# Interface mutations in a minibinder against Emiliania huxleyi acylphosphatase

Target acylphosphatase: MSKATARLSRAHIFVSGRVQGVYYRDTTKAKGERLGLTGVAYNLADKRVEIVAEGPKAAIETLVEWCWKGPEGAHEVGFSNKLTRKRHVSGVEVRWELEEELGAAHQYAGFLNGGTKSS

Starting minibinder, 80 residues: SAERRRLYRTLRRGLRQAREILARLEAGDVAGAKADKERYNLDMLDNIDLDVKTPAERRKAIRALVELIDDIEEEIAELQ

Computed backbone of the complex, before any changes:
């Protein structure tokens, strides 16, 4: 790995399961902020959640591991309620952007709850 | 704690906005309710179906939203 200069990575993470209406996007925003990441979480029409995360690769990998968590993951960031108890993750798929796709700058100023992704 | 206060504020904002959507549904303004749901972008409302075509579907949506609002009110009370 090269120097301490921040190296930008960006990944698209697709989460399957009971992940809409259970604070998945809000808790992903909170977790991403704790990890120093920027990005966005969207609901998809097929009932998945898509997360675009950018920042240090190791921090994104930590986010990916967290994405597998159900109610415990929500509790970790302060969300423990009737809706989060219904949360269940059945799959996490990660697609890393290639270095030539990244460009020079962050695409996101913070970590956002992006709502439902337009198609 | 900071996390507890964050959840409290999230629930309070969601409650206010859910009540606004309920009021539109009760007044028969289904299109306005749908537009507000999209604009507010609340996780808690993701499973409230506002694609309402009949009076029976409208009543069902109202009942679902009332039940959600009651649950949110209970959760807010538990945080105090």
């Amino acid at each position: 790995m090269s120097k301490a200069t921040a190296r930008l990575s960006r990944a698209h993470i697709f989460v399957s399961g009971r992940v809409q209406g259970v604070y998945y996007r809000d808790t992903t925003k909170a977790k991403g902020e704790r990890l120093g990441l920027t990005g966005v979480a969207y609901n998809l029409a097929d009932k998945r959640v898509e997360i675009v995360a950018e920042g240090p690769k190791a921090a994104i990998e930590t986010l990916v591991e967290w994405c597998w968590k159900g109610p415990e993951g929500a509790h970790e960031v302060g969300f423990s309620n009737k809706l989060t108890r219904k949360r269940h993750v059945s799959g996490v798929e990660v697609r890393w952007e290639l270095e030539e796709e990244l460009g020079a700058a962050h695409q996101y100023a913070g970590f956002l709850n992006g709502g439902t992704k337009s198609s | 704690s900071a996390e507890r206060r964050r959840l409290y504020r999230t629930l309070r904002r969601g409650l206010r906005q859910a009540r606004e959507i309920l009021a539109r549904l009760e007044a028969g303004d289904v299109a306005g309710a749908k537009a507000d749901k999209e604009r507010y972008n609340l996780d808690m409302l993701d499973n409230i179906d506002l694609d309402v075509k009949t009076p029976a579907e409208r009543r069902k949506a109202i009942r679902a939203l009332v039940e959600l609002i009651d649950d949110i009110e209970e959760e807010i009370a538990e945080l105090q």

The site spanned two main stretches of the target. One, from Gln20 to Asp26, faced the binder loop containing residues 41 to 47. The other, from Gly78 to Leu83, faced the binder's N-terminal region and third helix. All complexes were modeled, and all binding outcomes were predicted from them rather than measured. Each design was made from the current lead, the best design up to that point, and compared with it.

## The helices facing target residues 78 to 83

The first design changed Leu7 to Glu in binder helix 1, and predicted binding was enhanced. Leucine had rested against target Phe79. Glutamate kept that contact and added hydrogen bonds to target Asn81 and the Ser80 backbone, although contacts also shifted elsewhere, so these bonds were not necessarily the cause. This design became the current lead.

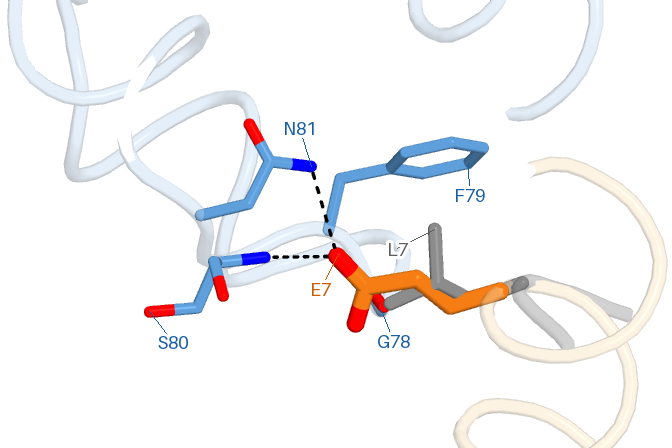
Leu7 to Glu beside target Gly78 through Asn81, with the old side chain gray, the new one orange and target residues blue. Dashes in these pictures mark polar contacts in a single prediction; only those that persist from model to model count as bonds in the text.

Ile72 to Ala, in helix 3, seemed to enhance computed affinity. Isoleucine had only grazed target Leu83, and alanine made no lasting contact. Binder Arg6 gained a salt bridge with target Glu33 and packing against Phe79, but the local contacts did not explain the improvement. The mutation was carried forward.

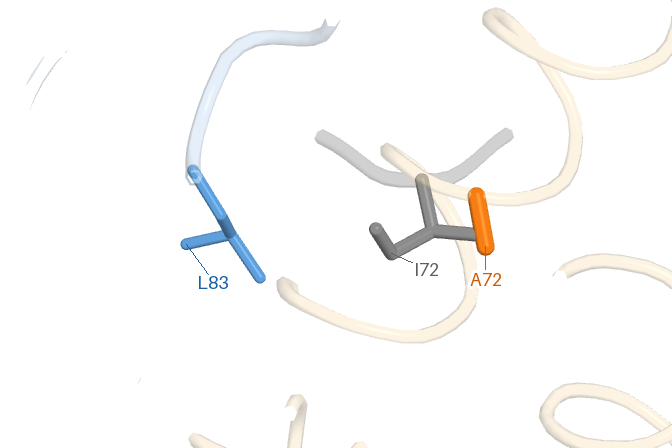
Ile72 to Ala near target Leu83.

Asp71 to His, also in helix 3, reduced predicted engagement of the target. Aspartate had lain against target Lys82 and paired with its positive charge, whereas the bulkier, largely neutral histidine hardly met it. Asp71 was retained.

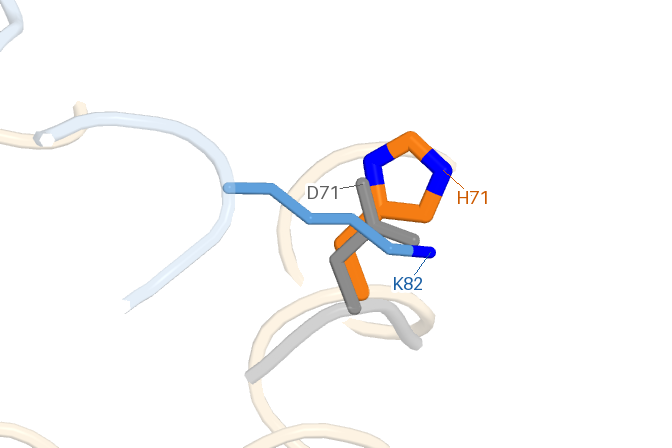
Asp71 to His near target Lys82.

## The binder loop and helix 3

Asn47 to Thr, in the loop, was predicted to make a far looser binder. Asparagine had hydrogen-bonded to the backbone of target Gln20, while threonine only brushed Gln20 and Gly21. Binder Asp43 also lost its bond to the target Arg25 backbone. The shorter, branched side chain probably could not reproduce the amide's geometry.

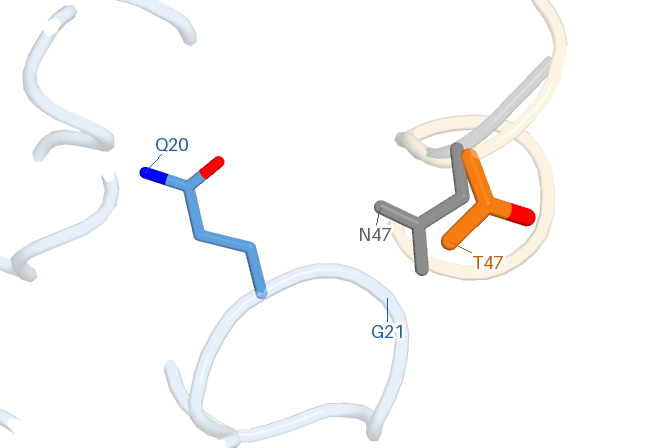
Asn47 to Thr beside target Gln20 and Gly21.

With Asp43 to Lys, in the same loop, the modeled complex seemed much more loosely bound. Aspartate had nestled against target Tyr23, Arg25 and Asp26, forming a salt bridge with Arg25 and hydrogen bonds to Asn113 and the backbones of Arg25 and Asp26. A carboxylate suits such a site at the start of a helix, where backbone NH groups are exposed. The lysine variant could not be placed reliably.

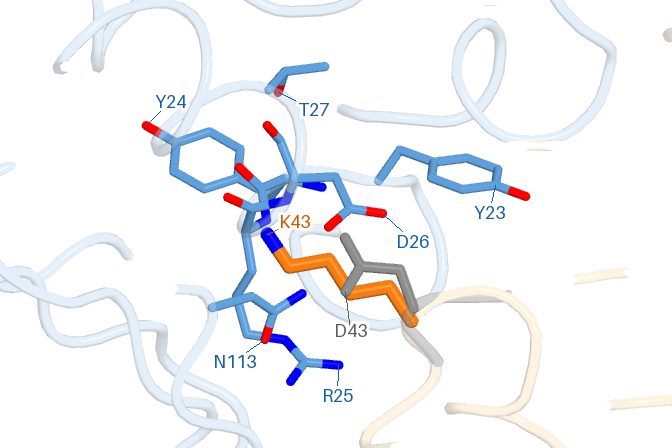
Asp43 to Lys, laid onto the earlier design's pose, with target Tyr23 through Thr27 and Asn113.

Glu75 to His was examined in helix 3, and predicted binding was essentially unaffected. Both side chains lay against target Asn81, and a hydrogen bond to the target backbone moved from Lys82 to Ser80, plausibly an even exchange. The lead kept Glu75.

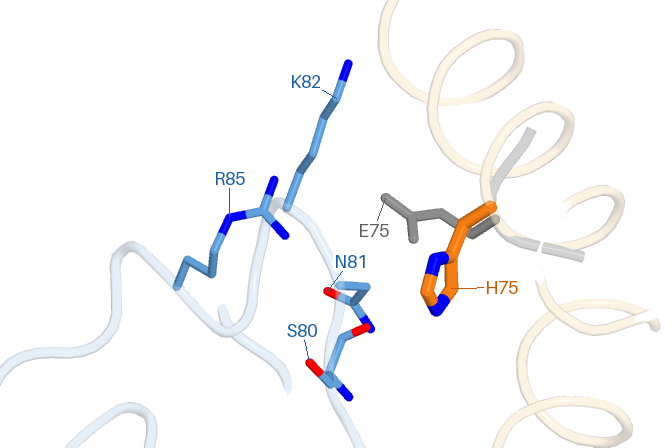
Glu75 to His with target Ser80, Asn81, Lys82 and Arg85.

Asp46 to Thr, in the loop, appeared to diminish computed affinity. Aspartate had formed a salt bridge with target Arg25 and hydrogen bonds to target Asn43 and the Gly21 backbone. Neutral threonine kept only packing against Gly21, and binder Asp43 lost its bonds to the target backbone, suggesting that the two aspartates worked as one network. The mutation was dropped.

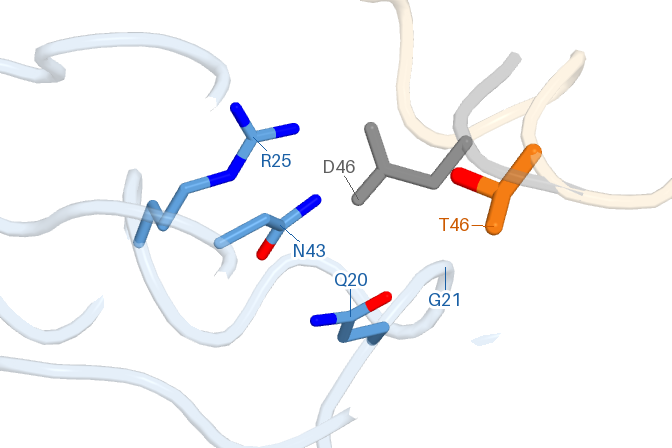
Asp46 to Thr with target Gln20, Gly21, Arg25 and Asn43.

Asp71 to Gly left predicted engagement comparable to that of the current lead, which stayed in place. Glycine gave up the salt bridge with target Lys82, while binder Asn41 gained a hydrogen bond to the target Gly115 backbone. The bridge thus appeared dispensable, and its loss alone could not explain the earlier histidine result.

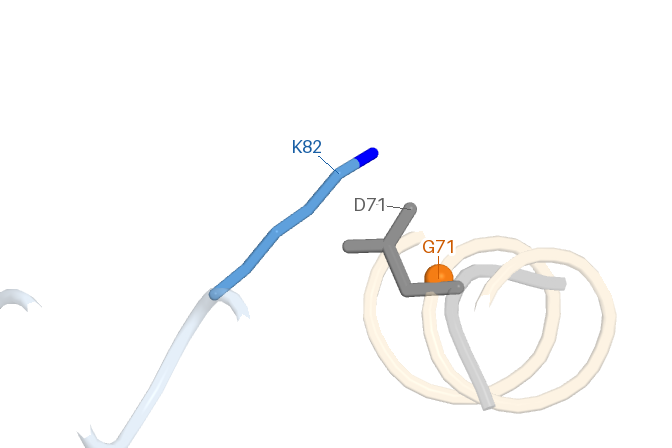
Asp71 to Gly near target Lys82.

## The N-terminal region and polar contacts across the site

Reverting Glu7 to Leu was predicted to make the binder neither tighter nor looser. The hydrogen bonds to target Ser80 and Asn81 disappeared, while contact with Phe79 persisted. The contacts did not explain why glutamate's earlier advantage was absent in a lead now carrying Ala72. Glu7 was retained.

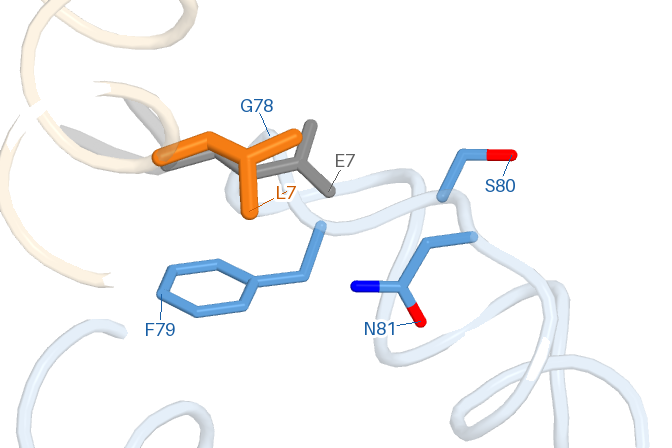
Glu7 to Leu beside target Gly78 through Asn81.

With Glu3 to Phe, just ahead of helix 1, the modeled complex seemed more tightly bound. Glutamate had paired with target Arg34 and touched Val77 and Gly78, whereas the aromatic ring lay against target His75 and Gly78. Binder Arg4 also gained a hydrogen bond to the target Ser80 backbone, and binder Thr10 met target Tyr23. Together these contacts may have outweighed the lost salt bridge. This design became the current lead.

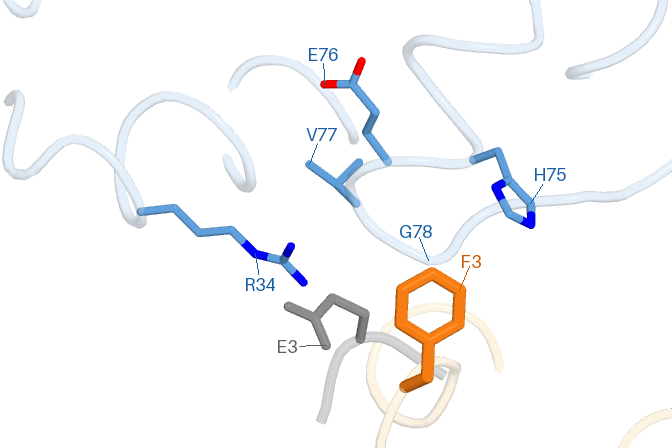
Glu3 to Phe with target Arg34 and His75 through Gly78.

The next design changed Asn47 to Ser in the loop, and predicted binding was greatly diminished. Serine lost the bond to the target Gln20 backbone and made no stable contact in its place. As with threonine, a short hydroxyl side chain apparently lacked the amide's reach.

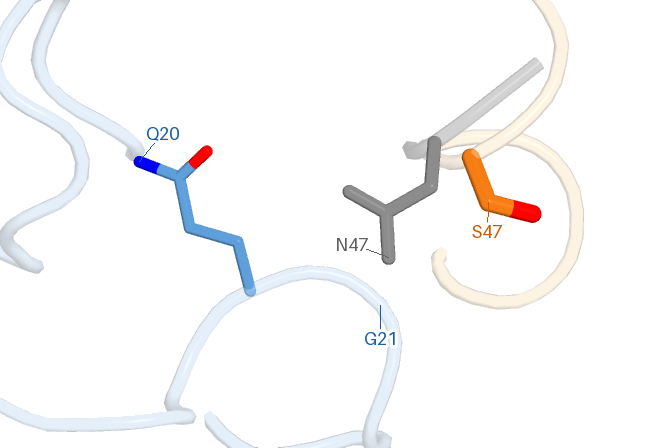
Asn47 to Ser beside target Gln20 and Gly21.

Glu74 to Gln, in helix 3, seemed to leave computed affinity intact. The neutral amide lost the salt bridge with target Lys82, while binder Glu75 gained one with target Arg85, perhaps in compensation. The mutation was not carried forward.

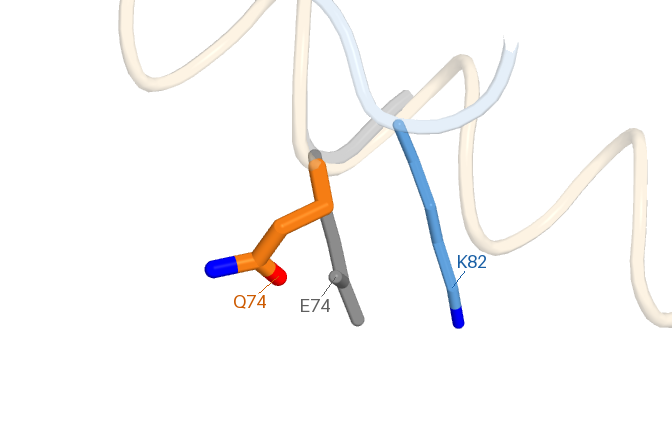
Glu74 to Gln near target Lys82.

## Around target Tyr23 and Phe79

Thr10 to Phe, in helix 1, reduced predicted engagement. Threonine had sat against target Tyr23 and Phe79, and phenylalanine reached Asp26 as well. However, binder Arg4 lost its contacts with target Gly78 and Ser80, and binder Arg6 left Phe79. The large ring may have displaced the start of the helix, at a cost that new hydrogen bonds from binder Asn41 did not offset.

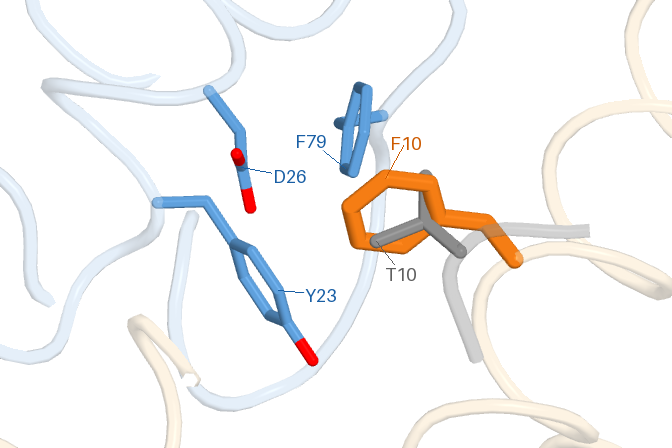
Thr10 to Phe with target Tyr23, Asp26 and Phe79.

Leu11 to Asn, at the next helical position, was predicted to give a much looser binder. Leucine had only skimmed target Tyr23 and Asn81, and asparagine actually added a hydrogen bond to Tyr23, so the contacts did not explain the loss. Leucine's hydrophobicity and preference for helices may have supported the binder's own structure.

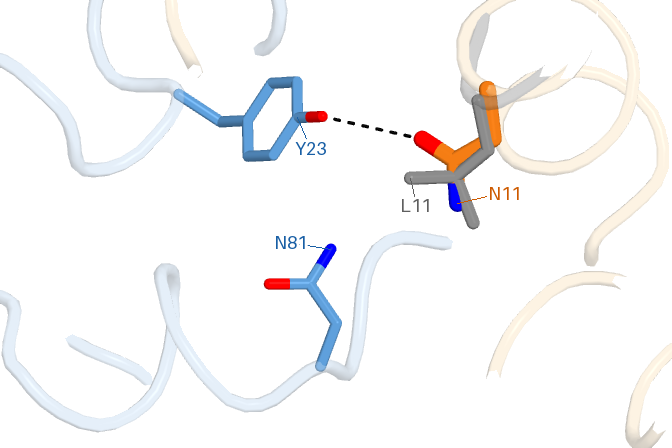
Leu11 to Asn near target Tyr23 and Asn81.

With Leu11 to Gln, the modeled complex seemed more loosely bound. Glutamine made the same glancing contacts as leucine, but binder Thr10 lost its packing against target Tyr23. Glutamine is also polar but suits helices better than asparagine, which could account for its smaller penalty. Leu11 was retained.

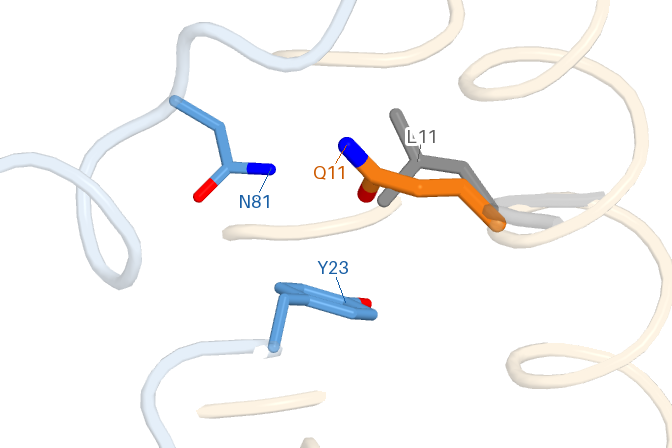
Leu11 to Gln near target Tyr23 and Asn81.

Glu7 to Met was examined next, and predicted binding was about the same. Methionine traded glutamate's hydrogen bonds for broader packing across target Tyr23, Phe79, Ser80 and Asn81, suggesting that a flexible nonpolar chain could serve equally well. The lead kept Glu7.

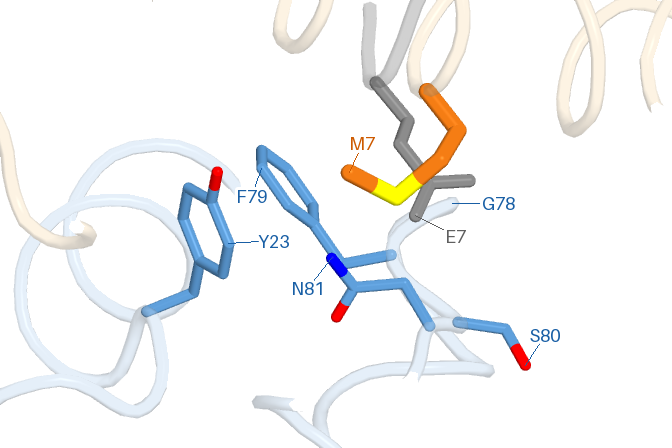
Glu7 to Met with target Tyr23, Phe79, Ser80 and Asn81.

Asp43 to Ile, in the loop, appeared to diminish computed affinity sharply. No dependable binding arrangement emerged. An isoleucine side chain can neither pair with target Arg25 nor accept hydrogen bonds. Since it fared badly without bringing a positive charge, loss of the carboxylate was probably the problem it shared with lysine.

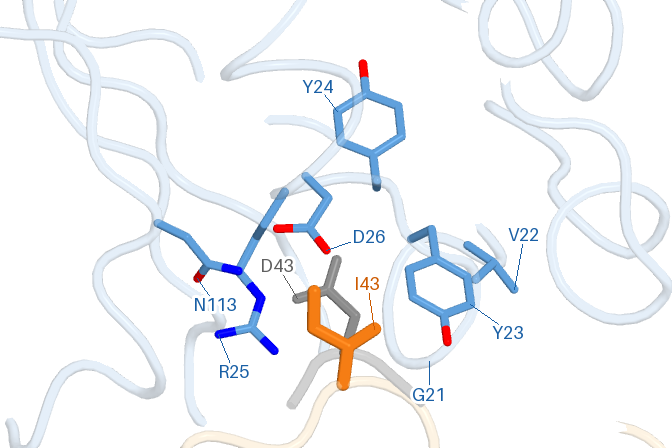
Asp43 to Ile with target Gly21 through Asp26 and Asn113.

Glu7 to Val reduced predicted engagement relative to the current lead. Valine touched target Gly78 and Phe79 but not Ser80 or Asn81. Binder Phe3 also lost contact with target His75, as did binder Arg4 with target Gly78 and Ser80. Because leucine and methionine were tolerated, valine's short, beta-branched shape was a likelier cause than the missing hydrogen bonds.

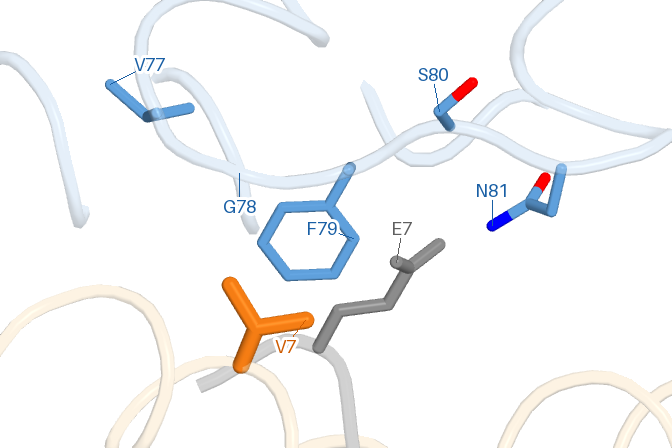
Glu7 to Val beside target Val77 through Asn81.

## The interface as a whole

The best design combined Glu3 to Phe, Leu7 to Glu and Ile72 to Ala, and was predicted to bind far better than the starting minibinder.

Its sequence: SAFRRREYRTLRRGLRQAREILARLEAGDVAGAKADKERYNLDMLDNIDLDVKTPAERRKAIRALVELIDDAEEEIAELQ

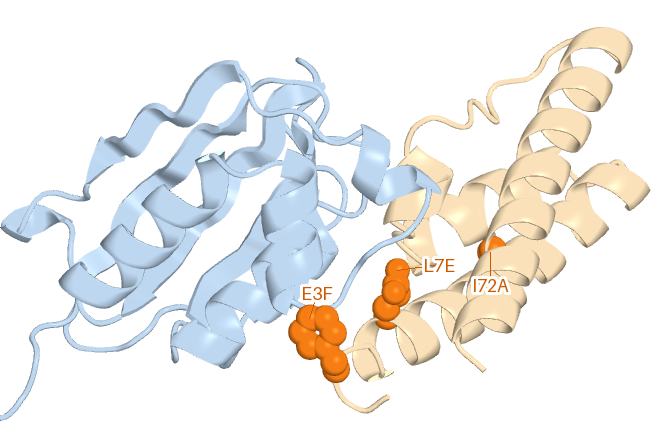
The whole final complex, with the target pale blue, the binder pale orange and side chains that differ from the start as orange spheres.

The predictions favored a precise polar loop on the binder: Asp43 and Asp46 around target Arg25, and Asn47 reaching the target Gln20 backbone. Every replacement tried there was unfavorable, namely lysine or isoleucine at 43, threonine at 46, and serine or threonine at 47.

Near the binder's N terminus, they favored phenylalanine at position 3 against target His75 and Gly78, and glutamate, leucine or methionine at 7 against target Phe79. A compact threonine at 10 and a hydrophobic leucine at 11 completed that face. The models argued against valine at 7, a bulky ring at 10 and polar amides at 11.

Binder helix 3 was more permissive. Alanine was preferred to isoleucine at 72, histidine was tolerated at 75 but not at 71, and either salt bridge to target Lys82 could be removed individually with little predicted cost.